A minibinder against a DUF2283 domain-containing protein

The target is a DUF2283 domain-containing protein, or one domain of it: MFIIRDVDYDDSYLVVDLALTGIEFKFVDGPEEDDELTVILNNKQLQRVVDVLEGRTTKSIGNYIPLPQISEREELDVCNLRSFEQHMLTLERAALGITFTPADKDLLVSFINHYLGR

The starting minibinder has 65 residues: RRRERFARRIAKFLLDEFEDIASVFSSHPGSAEAVEEVRERARPLLDRAERVFSDSFPILEELLR

Predicted starting complex, target first:
Amino acid sequence: MFIIRDVDYDDSYLVVDLALTGIEFKFVDGPEEDDELTVILNNKQLQRVVDVLEGRTTKSIGNYIPLPQISEREELDVCNLRSFEQHMLTLERAALGITFTPADKDLLVSFINHYLGR
Amino acid sequence: RRRERFARRIAKFLLDEFEDIASVFSSHPGSAEAVEEVRERARPLLDRAERVFSDSFPILEELLR
């Protein structure tokens, strides 16, 4: 388990931990109880997260991962903010997100790759 | 309040993407290829902005002039 703190908001963070069926991402993006949501990503979804964060995709927009286990319309969007030298994950329907540094991106990618056996 | 924070996150994303688009235009001003690349990259950004700001703020109409 580790925590990524948001670069813009002191009360925003992401908790990353192992789960039985994947990796658990707990988004906390505000001070209230309903300002949080936990999603679990499976191996295919995790590989796509890594591919986007490492710049191996050709689309900078629409790099989203459907999360039907949460709702039919929920998606995880993975963005590289090149002019800010930062990275962003968002849950569009839940209106939650996390913006983080390249150092935290490297830690996240390493954690996912270790889980995936790479 | 959560939607306001999320709109600010999407605004940051949009600023980043428009900066990349502006660099394409600055490098090759007036070329037909640069104009086409700008148009293709801007369309999905405007679609996302409409979706996000329509839900939270009526400000999207000013941006889509």

The site consists mostly of strands and loops. Acidic target residues such as Asp6, Asp29, Asp77 and Glu92 accompany nonpolar ones such as Leu81, Phe84, Met88 and Ala95, and the binder faces them with two helices. All structures and binding effects described here, however plausible, are computed rather than measured. Each candidate is compared with the parent sequence, the best design so far, and residues are the binder's unless assigned to the target.

Arg2 to Lys, Arg9 to His and Leu45 to Met are together predicted to cost affinity. In the parent, Arg9 on the first helix forms salt bridges with target Asp6 and Asp29 and hydrogen bonds with target Gly97 and Thr99. Histidine, shorter and mostly neutral, probably cannot do the same, although the candidate cannot be placed reliably enough to check.

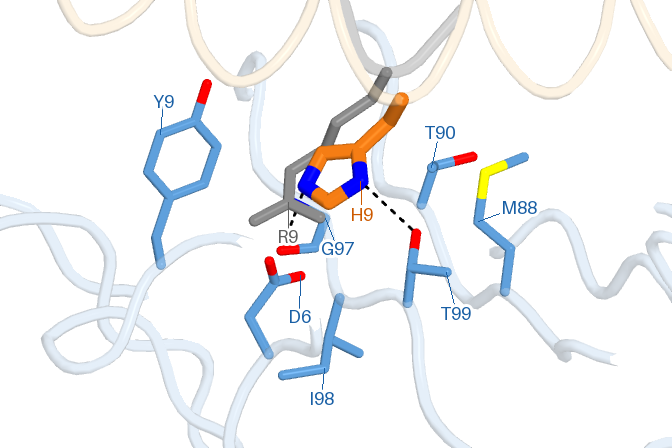
Arg9 to His, old side chain gray and new orange, with target Asp6, Tyr9 and Thr99 in blue. Each close-up shows one of several predicted models, with close polar atoms joined by dashes; only those that persist from model to model count as bonds in the text.

The modelled effect of Ile10 to Lys, Asp16 to Ser and Pro44 to Asp is to strengthen binding. Ile10, on the first helix, has no steady partner, whereas lysine pairs with target Asp77 and Glu92 and hydrogen-bonds to target Thr90. Ser16 keeps the aspartate's hydrogen bonds to target Arg82 and Ser83, and position 44 shifts from target Ile61 to Ser60. The new charge pairing is a plausible cause, though it is not tested alone. All three mutations are carried forward.

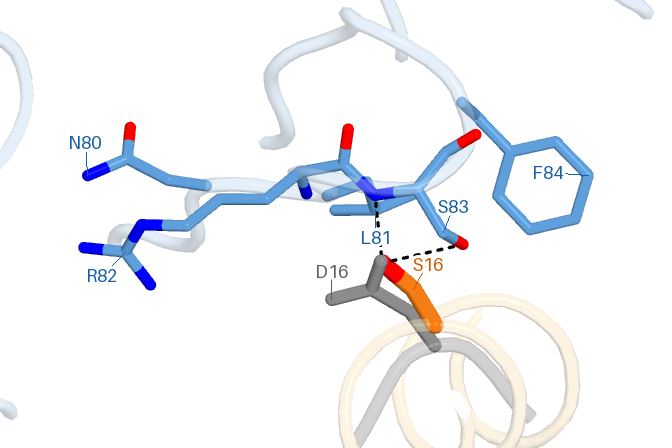
Asp16 to Ser, with target Leu81, Arg82, Ser83 and Phe84.

With Phe13 to Tyr, computed binding holds steady. Either ring rests against target Cys79 and Leu81 from the first helix, and the added hydroxyl finds no partner. The parent sequence keeps phenylalanine.

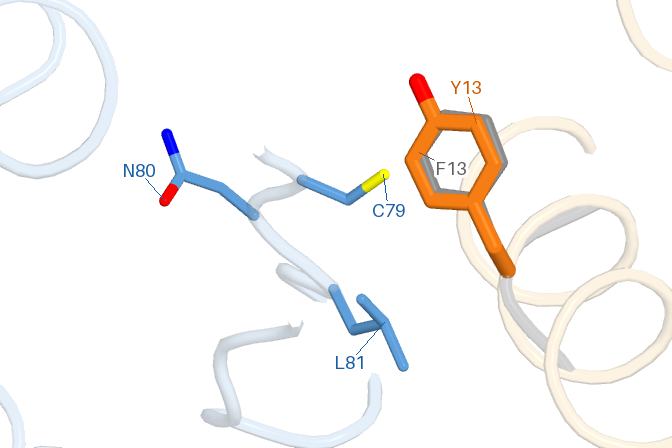
Phe13 to Tyr, with target Cys79 and Leu81.

Computationally, the candidate carrying Arg9 to Ser, Lys12 to Asn and Glu17 to His compares very unfavorably with the parent sequence. No dependable bound arrangement emerges. Besides Arg9, it gives up the lysine that pairs with target Asp8 and lies along target Leu81 and Phe84. Short neutral side chains presumably lack the reach and charge for these acidic partners.

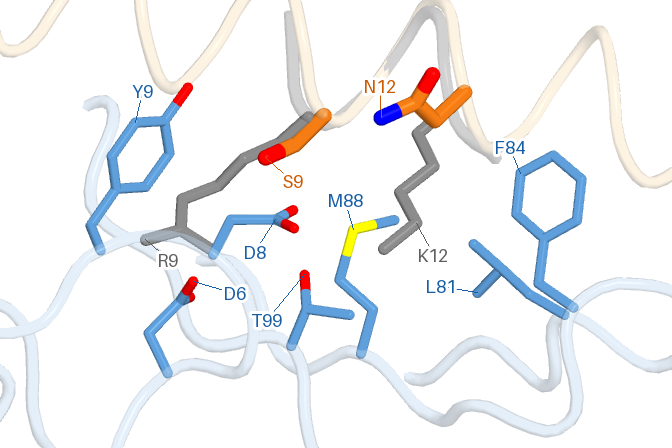
Arg9 to Ser and Lys12 to Asn, with target Asp6, Asp8 and Phe84.

With Arg2 to Phe, Arg3 to Lys, Arg9 to Leu and Lys10 to Pro, the binder is expected to bind far less avidly. Its position on the target becomes uncertain. Three side chains that form salt bridges disappear at once, and proline may also distort the first helix.

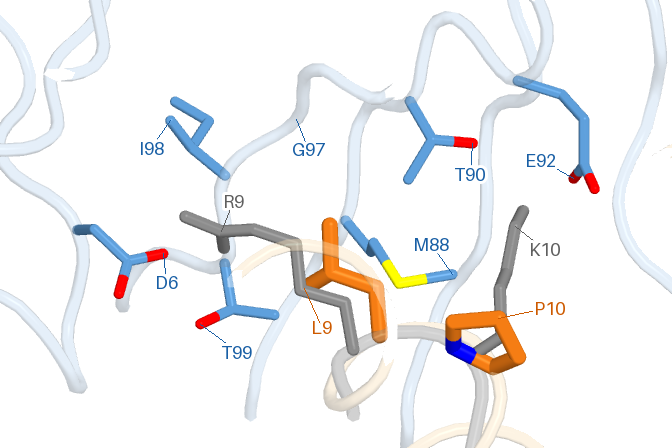
Arg9 to Leu and Lys10 to Pro, with target Asp6, Thr90 and Glu92.

The prediction for Arg2 to Tyr, Arg5 to Leu, Phe6 to Ile and Arg43 to Leu is a loss in affinity. Tyr2 lacks the arginine's salt bridge to target Asp35 and its backbone hydrogen bonds to target Asp34 and Ala94. Leu5 still meets target Tyr9 but cannot pair with target Asp11 and Asp29, and Ile6 no longer reaches target Glu92. Position 43 stays outside the interface. The lost charge pairs early in the first helix are a likely cause.

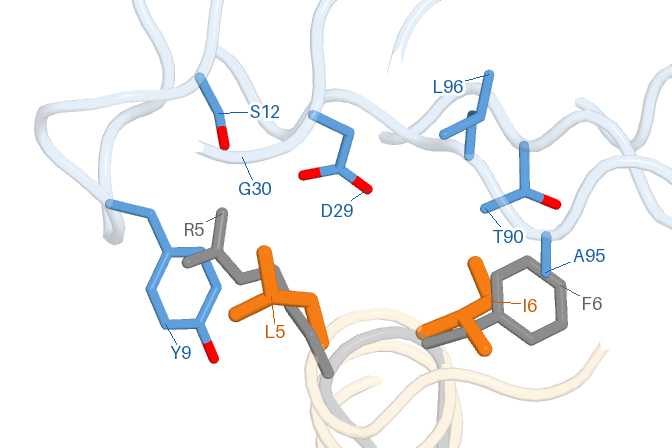
Arg5 to Leu and Phe6 to Ile, with target Tyr9, Asp29 and Ala95.

Arg2 to Lys, Phe6 to Tyr and Ser23 to Glu leave predicted binding about as it is. Lys2 pairs with target Asp34 instead of Asp35, Tyr6 hydrogen-bonds to target Glu92, and Glu23 has no lasting contact. Preserving the charge and the ring seems sufficient here, but the mutations are not adopted.

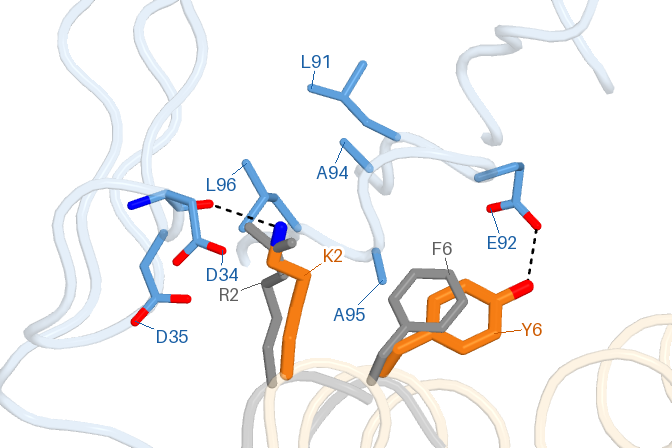
Arg2 to Lys and Phe6 to Tyr, with target Asp34, Asp35 and Glu92.

On introducing Lys12 to Gln, Ser16 to Ile, Glu17 to Asp and Asp55 to Thr, modelled binding drops sharply. The parent's salt bridges from Lys12 to target Asp8 and from Asp55 to target Arg93 become impossible, and isoleucine may crowd the target backbone at Arg82 and Ser83. Without a trustworthy structure for the candidate, these explanations remain conjecture.

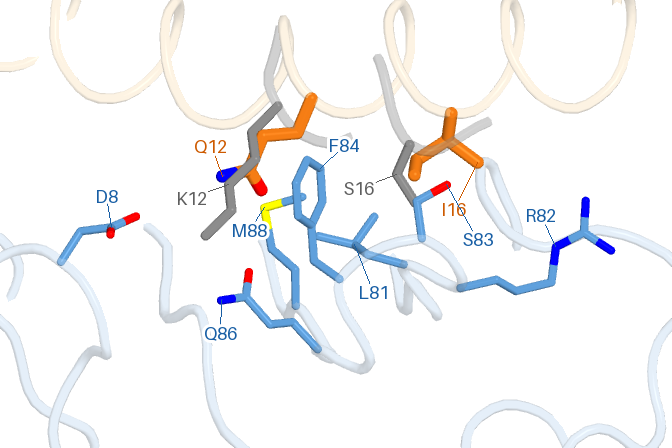
Ser16 to Ile and Lys12 to Gln, with target Asp8, Arg82 and Ser83.

In the calculations, Arg3 to Ile, Arg41 to Ala, Asp44 to Ser and Arg48 to Gln give weaker binding than the parent sequence. Ile3 loses a hydrogen bond to the backbone of target Arg93. On the second helix, Gln48 trades a salt bridge with target Asp77 for hydrogen bonds to target Tyr64 and Asp77, and Ser44 meets target Ile61. Removing the like charge of Arg41 near target Arg82 apparently does not offset the losses.

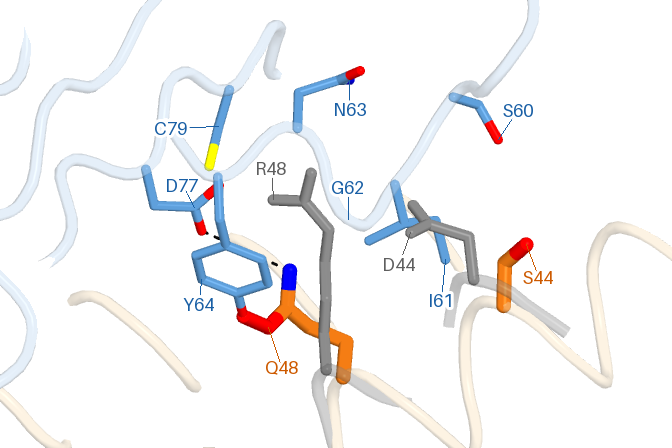
Arg48 to Gln and Asp44 to Ser, with target Ile61, Tyr64 and Asp77.

With Phe13 to Tyr, Asp20 to Ser, Ser23 to Glu and His28 to Asn, the binder may well bind more avidly, according to the model. Tyr13 now hydrogen-bonds to target Ser60 and reaches target Met88, while Asp44 and Arg48 gain hydrogen bonds to the backbone of the target's Ser60 loop. Ser20 only grazes target Arg82, and positions 23 and 28 have no steady partners. Since tyrosine alone makes no clear difference, the gain seems to depend on one or more of its companions. All four enter the parent sequence.

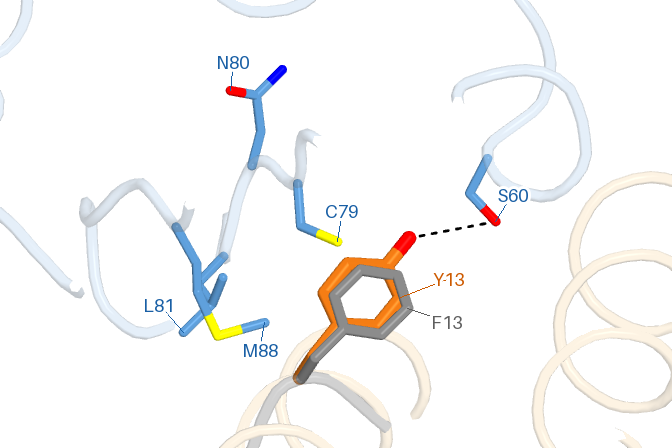
Phe13 to Tyr, with target Ser60, Cys79, Leu81 and Met88.

Arg2 to Lys, Ser31 to Asp and Leu45 to Ala probably lower affinity, as modelled. This time Lys2 merely brushes target Asp34, replacing none of the arginine's bonds. Positions 31 and 45 have no steady target contact before or after, yet Tyr13 loses its hold on target Ser60 and Met88, perhaps through a shift between the helices.

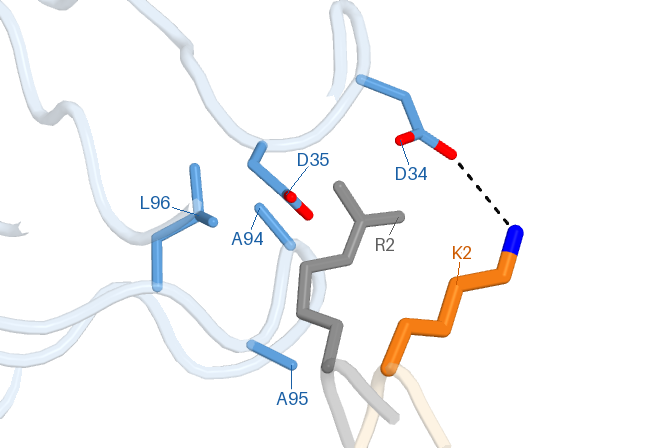
Arg2 to Lys, with target Asp34, Asp35 and Ala94.

The computed effect of Lys10 to Ile, Tyr13 to Ser, Asp44 to Glu and Ser56 to Asn is to weaken binding. Ile10 forfeits the salt bridges to target Asp77 and Glu92, and Ser13 appears too small to cover target Cys79, Leu81 and Met88. Glu44 loses the hydrogen bonds to target Ser60 and Ile61, while position 56 stays unengaged. Any of these losses could contribute.

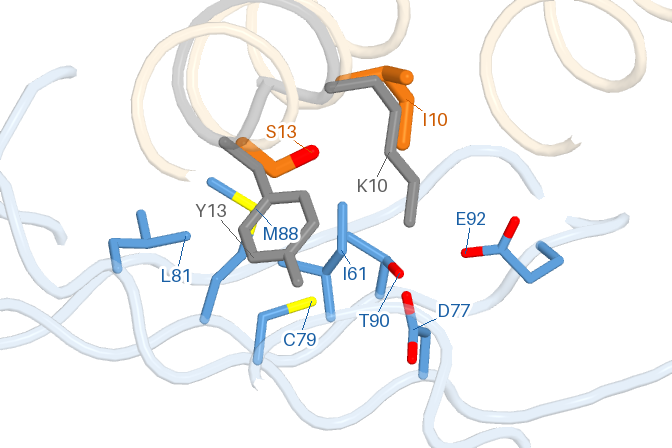
Tyr13 to Ser and Lys10 to Ile, with target Asp77, Leu81 and Glu92.

With Arg2 to Met, Arg9 to Asn, Asp47 to Ser and Asp55 to Ser, predicted binding falls steeply. Asn9 retains only a contact with target Met88, Met2 and Ser55 let go of the target, and position 47 remains marginal. Removing several charge pairs together probably explains the size of the fall.

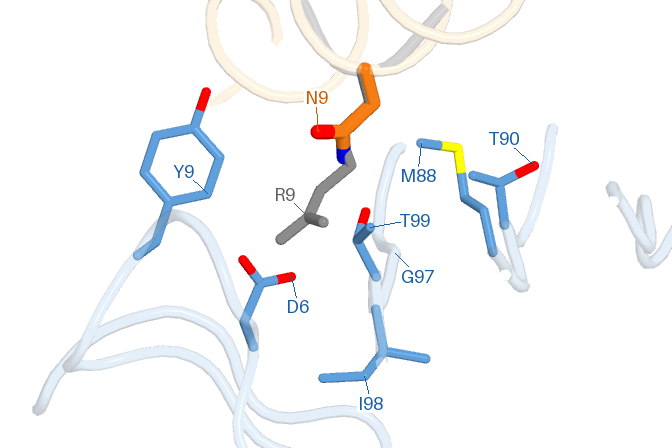
Arg9 to Asn, with target Asp6, Met88 and Thr99.

Computationally, the candidate with Arg5 to Ala, Arg9 to Gln, Glu17 to Tyr and Glu19 to Asn binds much more weakly than the parent sequence. It yields no credible complex. Both arginines that engage target Asp29 are gone, as is the salt bridge from Glu17 to target Arg82. Glutamine can donate hydrogen bonds, but this acidic patch seems to need charge as well.

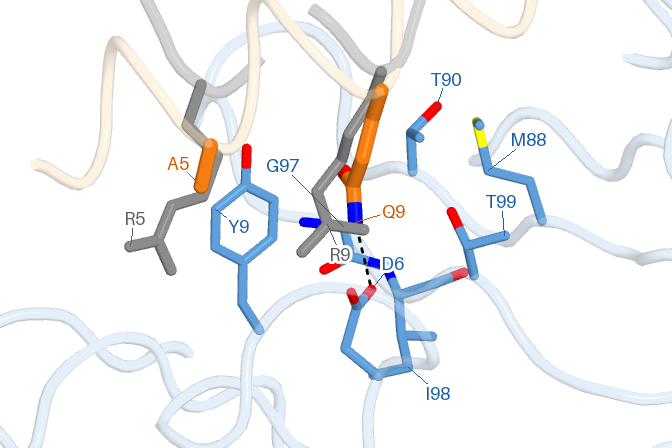
Arg9 to Gln and Arg5 to Ala, with target Asp6, Tyr9 and Thr99.

With Arg2 to Lys, Phe6 to Tyr and Val24 to Asp, much less avid binding is expected. Lys2 finds no steady partner, Tyr6 again hydrogen-bonds to target Glu92, and Asp24 gains a salt bridge to target Arg82. The first two mutations are tolerated in an earlier parent, so suspicion falls on Asp24 or the changed background. The contacts alone do not explain so large a loss.

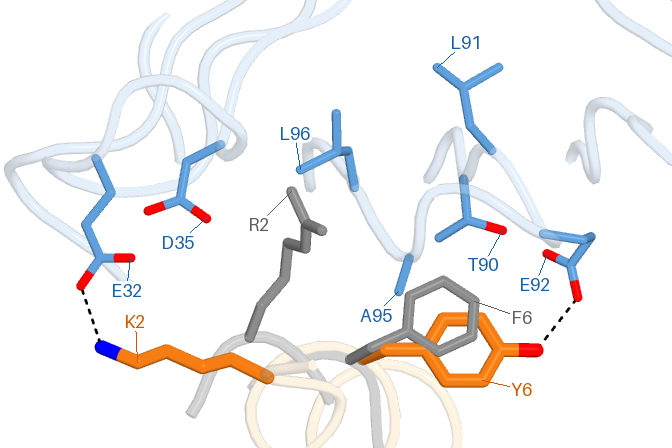
Arg2 to Lys and Phe6 to Tyr, with target Asp35, Glu92 and Ala95.

For Arg5 to Asn, Glu40 to Leu and Asp47 to Glu, the prediction is lower affinity. Asn5 offers a hydrogen bond to target Asp29 in place of salt bridges to target Asp11 and Asp29. Leu40 gives up only a faint contact and Glu47 settles against target Ile61, which makes position 5 the likeliest cause.

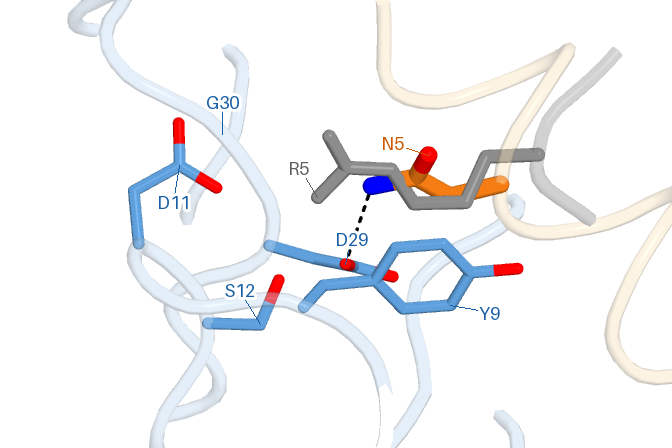
Arg5 to Asn, with target Tyr9, Asp11 and Asp29.

What Arg48 to Val does to modelled binding is strengthen it. Arginine pairs with target Asp77 and hydrogen-bonds to target Ser60 and Tyr64, whereas valine simply rests on target Ile61. Tyr13 leaves target Ser60 and Met88 for target Ile61 and the backbone of target Gly62, and Glu17 takes up a hydrogen bond to target Ser60. A compact nonpolar side chain may let this loop fit better, while Lys10 still satisfies target Asp77. The mutation is kept.

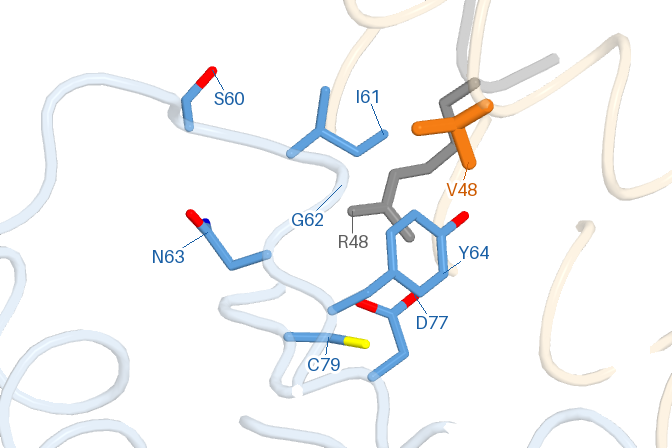
Arg48 to Val, with target Ser60, Ile61, Tyr64 and Asp77.

The best design overall carries Lys10, Tyr13, Ser16, Ser20, Glu23, Asn28, Asp44 and Val48. Its interface is modelled with confidence, and it is predicted to bind far better than the starting design: RRRERFARRKAKYLLSEFESIAEVFSSNPGSAEAVEEVRERARDLLDVAERVFSDSFPILEELLR

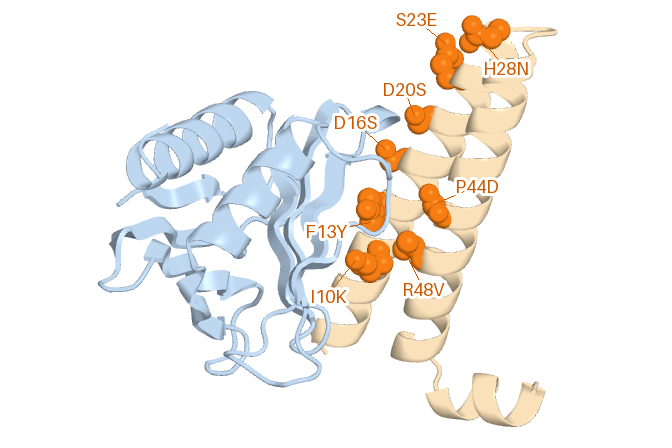
The final complex, with the target pale blue, the binder pale orange and side chains that differ from the start as orange spheres.

The predictions favor a first helix that presents long, positive side chains to the target's acids: Arg2 to target Asp35, Arg5 to target Asp11 and Asp29, Arg9 to target Asp6 and Asp29, Lys10 to target Asp77 and Glu92, and Lys12 to target Asp8. Alongside these they favor aromatic rings at positions 6 and 13, over target Ala95 and Leu81 respectively, and a small polar residue at 16. On the second helix they favor valine at 48 against target Ile61, with Asp55 retained opposite target Arg93.

They disfavor shortening or neutralizing the basic residues of the first helix. Every candidate lacking Arg5, Arg9 or Lys12 has weaker predicted binding, though always in company with other mutations, and lysine is an unreliable substitute for Arg2. Proline within the first helix, a bulky branched residue at 16 and aspartate at 24 each appear only in candidates with large predicted losses, and are best avoided.